The target is a bacterial arsenate reductase.

Target sequence: MTNHDTFNVLFLCTGNSSRSIIAEAILNAIGAGRFRAYSAGSHPTGSVHPLAVEAIERLRFPARDLRSKSWDEFAVADAPHMHFVITVCDKAAGEVCPSWPGHPITAHWSVEDPATFVGGEQEQRQLFGKVCREIKNRLDIFAMLPFEKLSRMAIEEELSAIARPDASPENPRFGG

Starting minibinder sequence: MVGLYEFKQKLIEEFKKNPELDEELIEEFKEQYRKNAEFILKRDGYSPEYIEFLEEQMQKHVNQLKEIFKKLRQ

Folding the sequences together gives this model.
């Protein structure tokens, strides 16, 4: 797995309007220099949800050049080779997560779909914030892992550990 | 653990208020980075290669932060 090049990471959800958009924006910011993030959907809505952009900007991440698009755009001859494919779907709610062909390292991070929330706009905004922080917390850990030094099996184990709900970043120290 | 991107943003804001503190702010970043690294190492186990990797990445972050401070002085 060790190389000198940037790791390409594709985030997938169904609609590519919120969850995978948020993940793309965050990783391109926190992982600049090591990671290049992309996002796509199996059934893209065609537009980025305004509350996704708002949530990204509230955390002070750049929200430019975000676009809802089909994963087919990454199946063309000059598309980047993906080292990681991470689905950000809500399997617990029965959402069918897209499956990416090929042999990238894959992970599934269960994330509620805030775009389907039924209720008031302020409540939906709060849910977008929560989802954004959940994704960010996982990416803060992801971006520090030494993928260049780990076997494929060790990488898959780390990504699975991140997926569990108690993987939020905290500020622990030995003794501290 | 604390997200390093927003921690850097906090330090950049502090630098704008007190540019003479640049070396102290760099040391605050290193301290926070090492706390995050300890969190990661506790989860994954310690190895000299892993520790060396994390220190190398810390220096890349430090260099980026120093470049930002340099640009803000212009």
């Amino acid at each position: 797995m060790t190389n000198h090049d940037t790791f390409n990471v594709l985030f997938l959800c169904t609609g590519n309007s919120s969850r995978s958009i948020i993940a793309e924006a965050i990783l391109n910011a926190i992982g600049a220099g090591r990671f290049r993030a992309y996002s796509a959907g199996s059934h893209p809505t065609g537009s980025v949800h305004p509350l996704a952009v708002e949530a990204i900007e509230r955390l002070r991440f750049p929200a430019r050049d975000l676009r809802s698009k089909s994963w087919d755009e990454f199946a063309v001859a000059d598309a980047p080779h993906m080292h990681f494919v991470i689905t950000v779907c809500d399997k617990a709610a029965g959402e069918v997560c897209p499956s990416w062909p090929g042999h990238p390292i894959t992970a599934h991070w269960s994330v509620e779909d805030p775009a389907t929330f039924v209720g008031g706009e302020q409540e939906q905004r709060q849910l977008f914030g929560k989802v954004c922080r959940e994704i960010k917390n996982r990416l803060d850990i992801f971006a520090m892992l030494p993928f260049e030094k780990l076997s494929r099996m060790a990488i898959e184990e780390e990504l699975s550990a991140i997926a569990r709900p108690d993987a939020s970043p905290e500020n622990p120290r030995f003794g501290g | 653990m604390v997200g390093l991107y927003e921690f850097k943003q906090k330090l950049i804001e502090e630098f704008k208020k007190n540019p003479e503190l640049d070396e102290e702010l760099i040391e605050e970043f290193k301290e926070q980075y090492r706390k995050n690294a300890e969190f990661i190492l506790k989860r994954d186990g310690y190895s000299p290669e892993y520790i060396e990797f994390l220190e190398e990445q810390m220096q890349k972050h430090v260099n980026q932060l120093k470049e930002i401070f340099k640009k803000l002085r212009q």

All structures and effects on binding described here were predicted by computer, not measured in a laboratory.

## Round 1: R43V

Once R43V was present, the binder's hold on the target was predicted to loosen sharply. R43, on the binder's second helix, had only grazed target I141, A161, I162 and A167, yet the valine variant could not be placed reliably on the target. Such light contacts did not explain so large a loss. The starting sequence remained the working design.

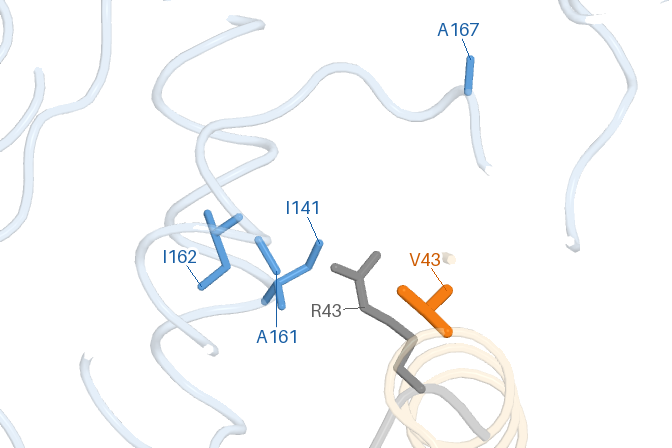
R43V near target I141, A161, I162 and A167, with the old side chain in gray, the new one in orange and target residues in blue. Throughout, dashed lines are the polar contacts of just the one model drawn; some don't hold up in repeat predictions, and the text doesn't count them.

## Round 2: L54F and H61A

With L54F and H61A, predicted binding weakened greatly. On the binder's third helix, L54 had brushed target M144, while H61 had no consistent partner. The variant found no convincing binding position, so neither the larger ring nor the missing histidine could be singled out. The pair was dropped.

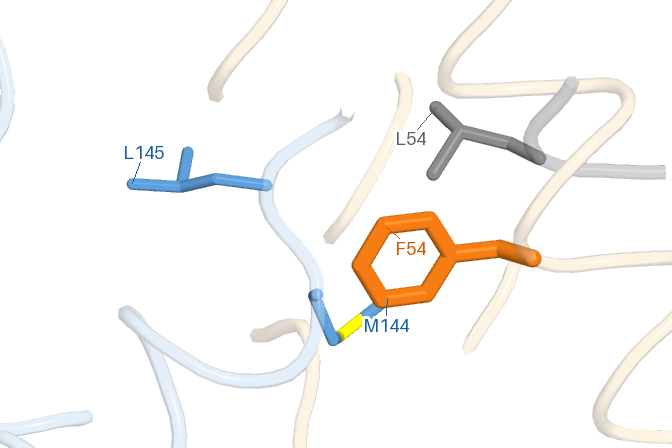
L54F beside target M144 and L145, overlaid on the earlier pose.

## Round 3: V2K

In the V2K variant, the modelled hold on the target was far weaker. V2, in the binder's opening loop, had made no lasting contact, and the lysine variant had no dependable pose. The contacts offered no explanation for why adding a positive charge here cost so much. Valine stayed.

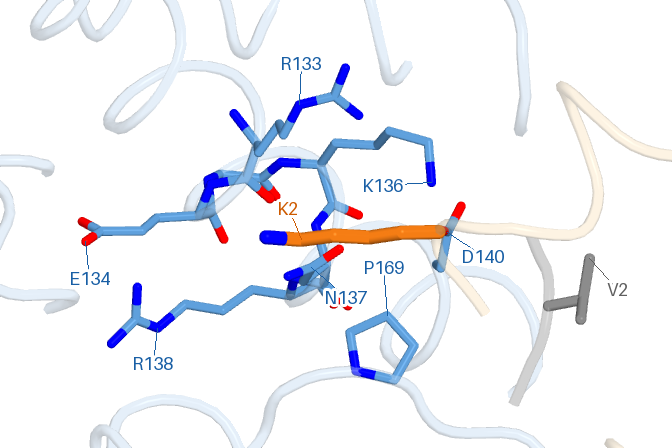
V2K near target K136, N137, D140 and P169, overlaid on the earlier pose.

## Round 4: G3Q and F53Y

The computed verdict on G3Q with F53Y was strongly detrimental. Binder G3, in the opening loop, had lightly touched target K136 and D140, and F53, on the third helix, had rested against target R34, P146, E148 and K149. The variant's placement was uncertain. Glutamine may have restricted the loop, or the tyrosine hydroxyl may have crowded a snug site. Neither change was kept.

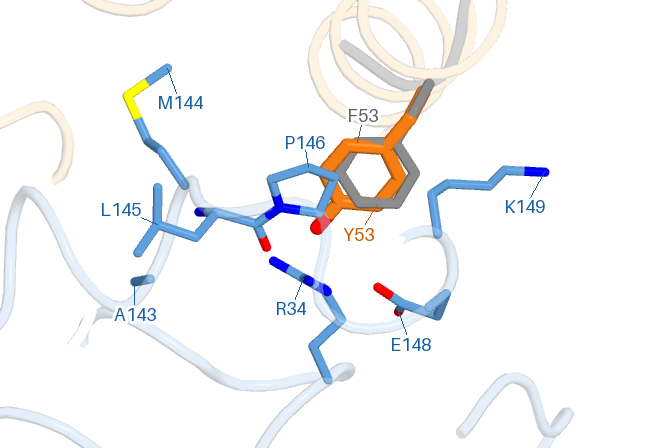
F53Y among target R34, P146, E148 and K149, overlaid on the earlier pose.

## Round 5: F39S

With F39S in place, the binder's grip was expected to slacken greatly. F39, on the second helix, had lain against target I141 and P172, and the serine variant had no reliable pose. A small polar side chain probably could not cover the nonpolar surface that the ring had buried. The change was discarded.

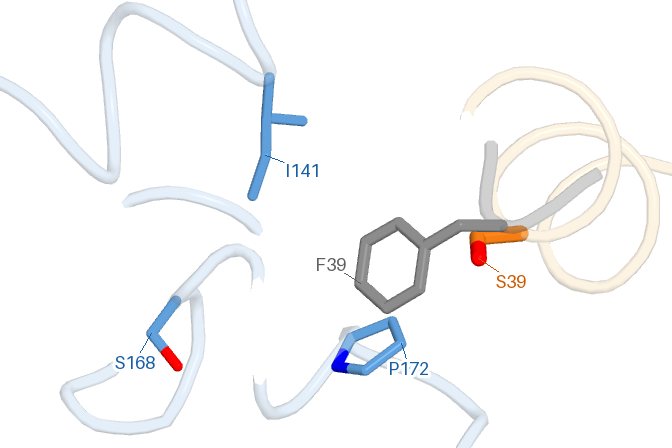
F39S near target I141, S168 and P172.

## Round 6: F39Y and L54F

With F39Y and L54F, predicted binding improved greatly. Binder Y39 kept the contact with target I141, though not with P172, and F54 pressed against target M144, which leucine had only skimmed.

Unlike serine, tyrosine preserved an aromatic ring at position 39, while phenylalanine at 54 offered a broad face of the kind that suits methionine. Still, L54F had also been part of the unfavorable pair in round 2, so the gain could not be assigned to either change alone. Both entered the working design.

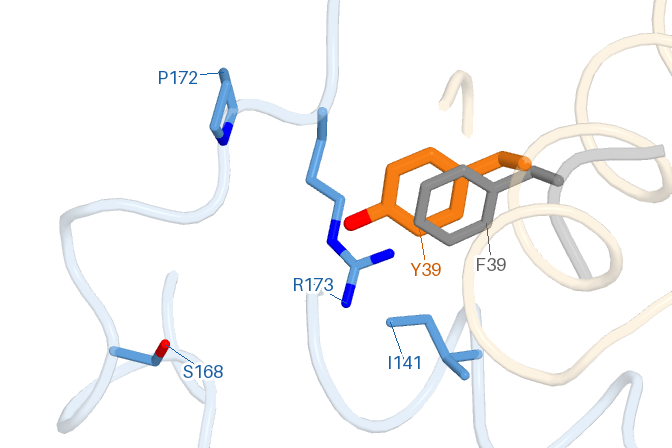
F39Y near target I141, S168, P172 and R173.

## Round 7: Y33L and F54Y

In the variant carrying Y33L and F54Y, the computed hold was much weaker. Binder Y33, on the second helix, and F54 had both leaned on target M144, and no trustworthy pose remained afterward. Removing one ring and adding a polar hydroxyl to the other may have spoiled the fit around that methionine. Both changes were set aside.

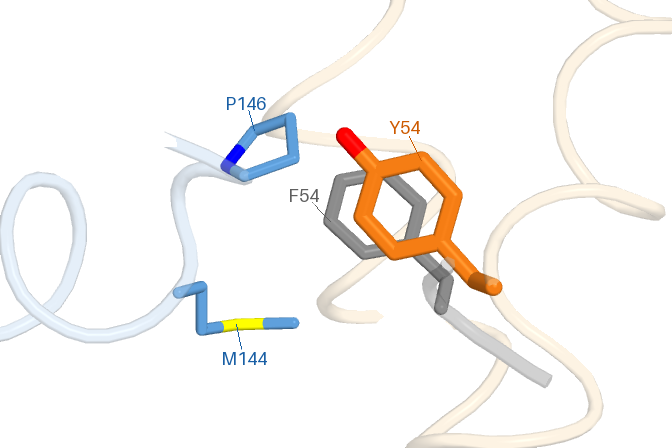
F54Y beside target M144 and P146, overlaid on the earlier pose.

## Round 8: F54Q

For F54Q, the predicted verdict was severely detrimental. Replacing the binder ring that met target M144 with a flexible polar amide left the binder without a clear position. Because this change came alone, it showed that position 54 mattered in the model, most likely as nonpolar cover for the methionine. F54 was retained.

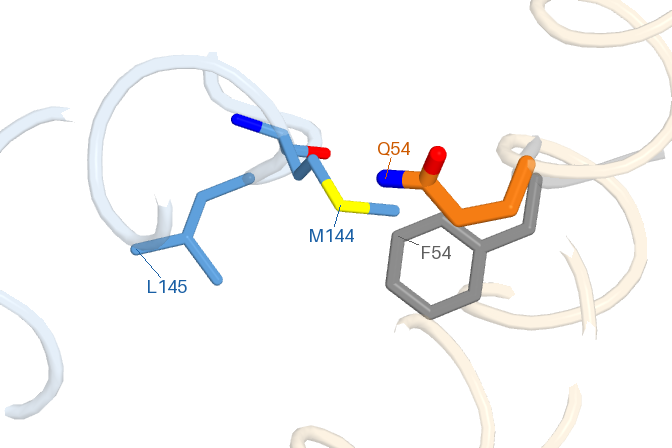
F54Q beside target M144 and L145, overlaid on the earlier pose.

## Round 9: G3H and Y5K

When G3H and Y5K were present, the modelled hold loosened drastically. Y5, on the binder's first helix, had covered a hydrophobic patch formed by target A29, I30 and F61, while G3 had sat at the edge of target K136 and D140. The variant could not be docked with confidence. Lysine was probably a poor match for that patch, although histidine's bulk in the loop could also have contributed. Neither was carried forward.

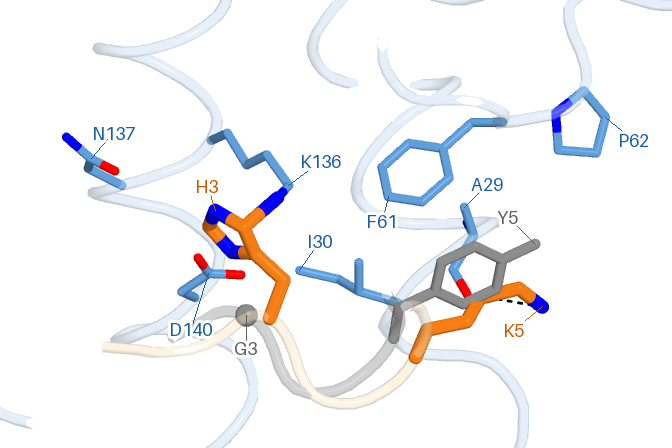
Y5K and G3H near target A29, I30, F61, K136 and D140.

## Round 10: G3D

With G3D, computed binding fell steeply. The new aspartate formed a salt bridge with target K136 but also came close to the negatively charged target D140. Meanwhile, binder E6 lost its own bridge to K136, along with its proximity to D140.

The new salt bridge thus only replaced an existing one. The cost may have come from charge repulsion or from losing glycine's small size and backbone freedom, which would also fit the earlier variants at this position. Glycine stayed.

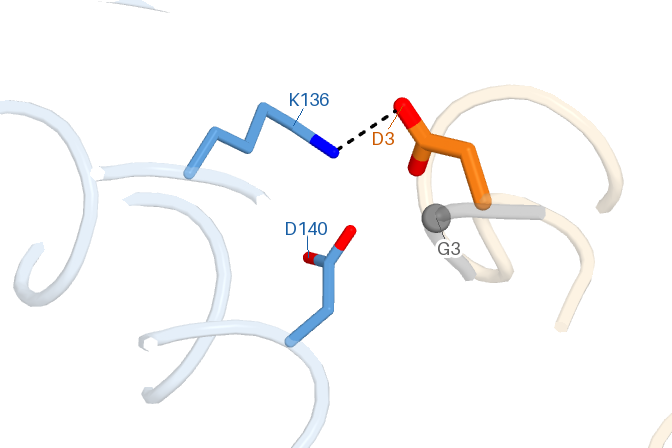
G3D beside target K136 and D140.

## Round 11: I40E and Y50H

In the variant with I40E and Y50H, the predicted grip was far weaker. I40, on the binder's second helix, had nestled against target I141, M144 and L145. Y50, on the third, had contacted target P146, L150 and E158 and made a hydrogen bond to E158.

No credible pose survived. Burying a charge among hydrophobic residues is usually costly, and histidine lacks tyrosine's reach, so either change could have been responsible. Both were rejected.

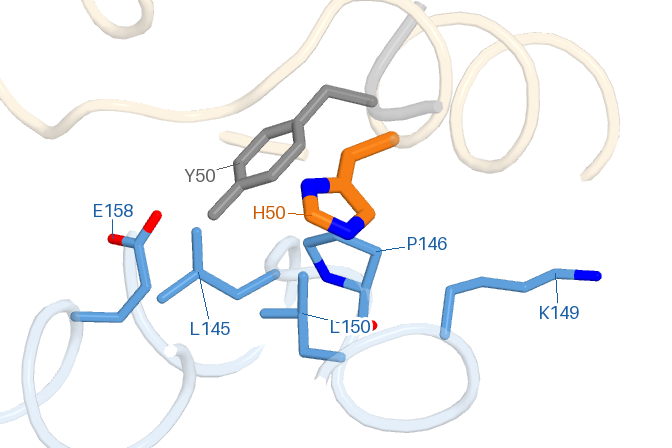
Y50H near target P146, L150 and E158, overlaid on the earlier pose.

## Round 12: M1Q and R43E

The modelled verdict on M1Q with R43E was heavily detrimental. Binder M1 had rested on target D140 and I141, whereas glutamine only skimmed these and M144. In the working design, binder R43 formed a salt bridge with target E158 and lay against target R173 despite their shared charge. Glutamate kept no stable contact, and the binder shifted position.

Repulsion from E158 and looser packing at the start of the chain were both plausible causes. The working design stood.

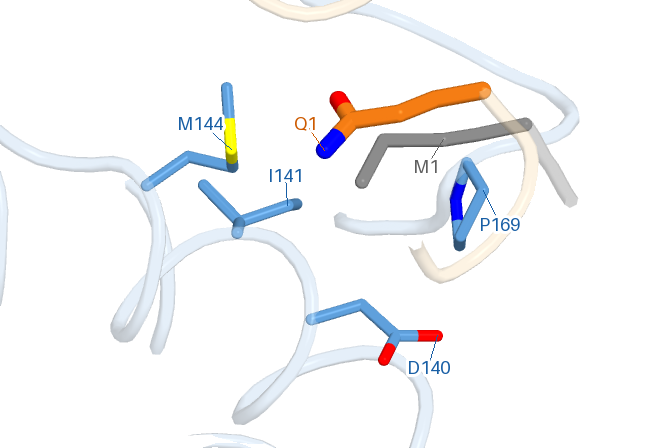
M1Q near target D140, I141, M144 and P169.

## Round 13: I40V and E49F

Once I40V and E49F were introduced, the hold was predicted to loosen, though less dramatically than in the previous round. Binder V40 still met target M144 and gained a backbone hydrogen bond to target R173, but lost I141 and L145. On the binder's third helix, F49 lay against target K149 just as glutamate had. The reduced hydrophobic contact at position 40 seemed the likelier cause, but it was not isolated. Neither change was adopted.

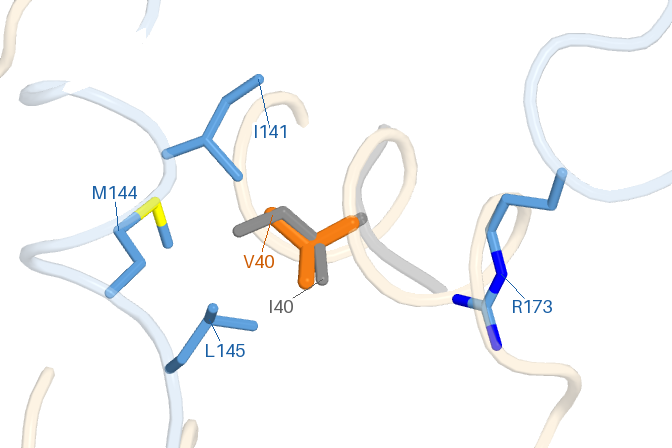
I40V near target I141, M144, L145 and R173.

## Round 14: D44L

With D44L, predicted binding improved. D44, on the binder's second helix, had placed its negative charge near target E158. Leucine instead settled against E158 and the target loop residues P146 and L150, probably both relieving repulsion and burying nonpolar surface.

Nearby, binder Y50 exchanged its contact with target P146 for one with K149, and binder R43 came near the like-charged target R164. D44L joined the working design.

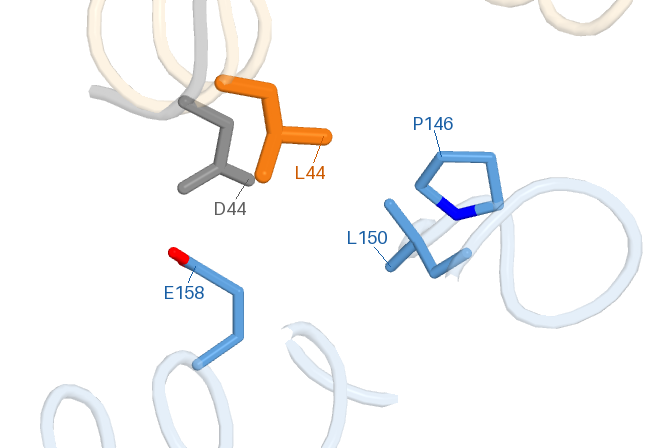
D44L beside target P146, L150 and E158, with the old binder overlaid on the new pose.

## Round 15: E49W

In the E49W variant, the computed hold was essentially unchanged. Binder E49 had lain along target K149, and the much larger tryptophan hardly reached it. The ring found no new partner, suggesting that this position contributed little. Binder R43 picked up a contact with target A161, to no evident benefit, and E49 was kept.

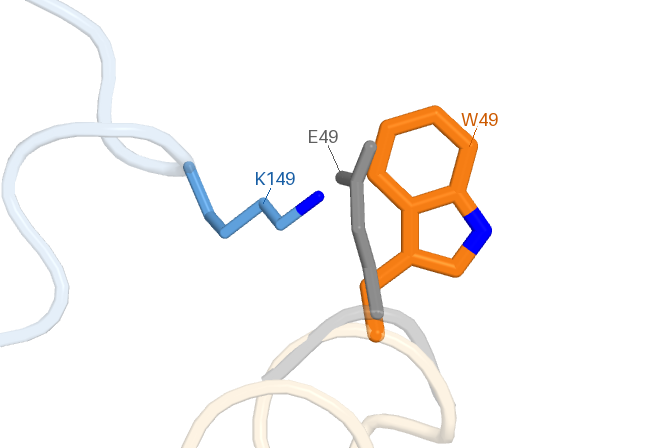
E49W beside target K149.

## Round 16: Y33L and R43K

For Y33L with R43K, the predicted verdict was strongly detrimental. Binder L33 lost the contact that tyrosine had made with target M144. K43 preserved the salt bridge to target E158 but no longer lay snugly against it. Elsewhere, binder Y5 lost target A29, while binder F53 gained target L145.

Both variants containing Y33L had fared badly, hinting that the ring mattered, although each carried a second change. The pair was dropped.

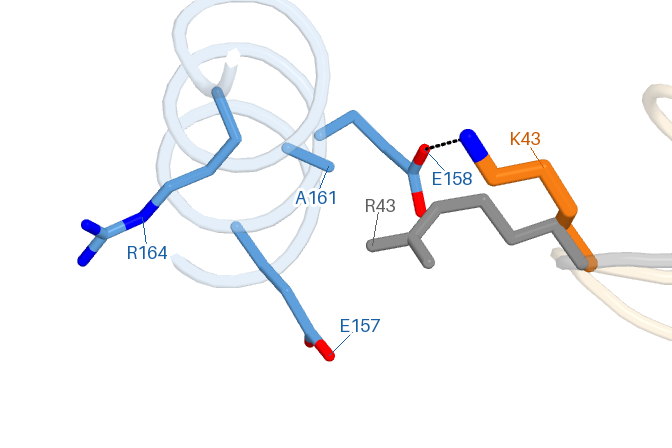
R43K near target E157, E158, A161 and R164.

## Round 17: I40F

With I40F present, the binder's grip was predicted to hold about steady. By this stage binder I40 contacted only target M144, and phenylalanine reached I141 and L145 as well. However, binder M1 lost its contact with M144, so gains and losses may have cancelled. I40 remained.

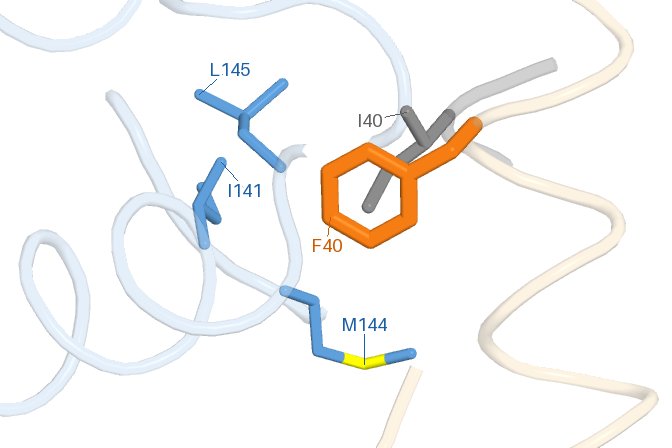
I40F beside target I141, M144 and L145.

## What the predictions favored

The best design carried F39Y, D44L and L54F. It had a confidently modelled interface and was predicted to bind far better than the starting design.

Final sequence: MVGLYEFKQKLIEEFKKNPELDEELIEEFKEQYRKNAEYILKRLGYSPEYIEFFEEQMQKHVNQLKEIFKKLRQ

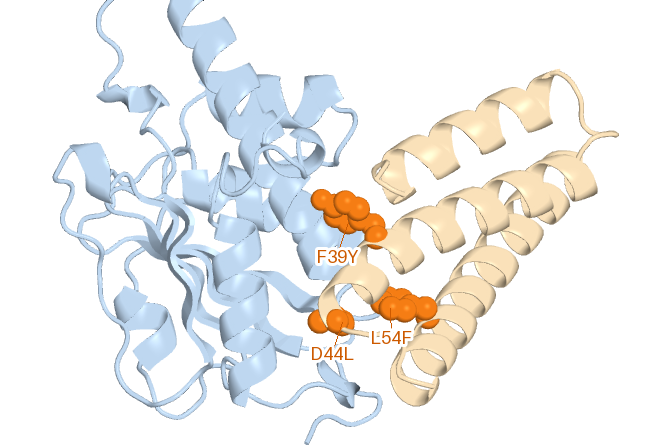
The final complex, with the target in pale blue, the binder in pale orange and the side chains from F39Y, D44L and L54F as orange spheres.

The predictions favored a largely hydrophobic enclosure around target M144, formed by binder M1, L4, Y33, N36, I40 and F54. Phenylalanine suited position 54, and position 40 accepted either isoleucine or phenylalanine. An aromatic ring was also favored at binder position 39, where tyrosine finally rested on target N171 and F174.

Large nonpolar or aromatic side chains were favored on the neighboring surfaces too. Binder L44, Y50 and F53 covered the target stretch from P146 to L150, and binder Y5 covered target A29, I30 and F61. Salt bridges joined binder E6 to target K136 and binder R43 to target E158. The evidence for keeping M1, Y5, Y33, Y50 and F53 was less direct, since they were only changed in pairs.

The predictions argued against replacing the binder's interface rings with smaller polar groups, placing an acid near target E158, giving up binder R43, or disturbing V2 and G3 in the opening loop. Extra bulk alone brought no predicted gain at binder positions 40 and 49. The one change favored in isolation replaced a poorly placed charge with a hydrophobic side chain that had a surface to rest on.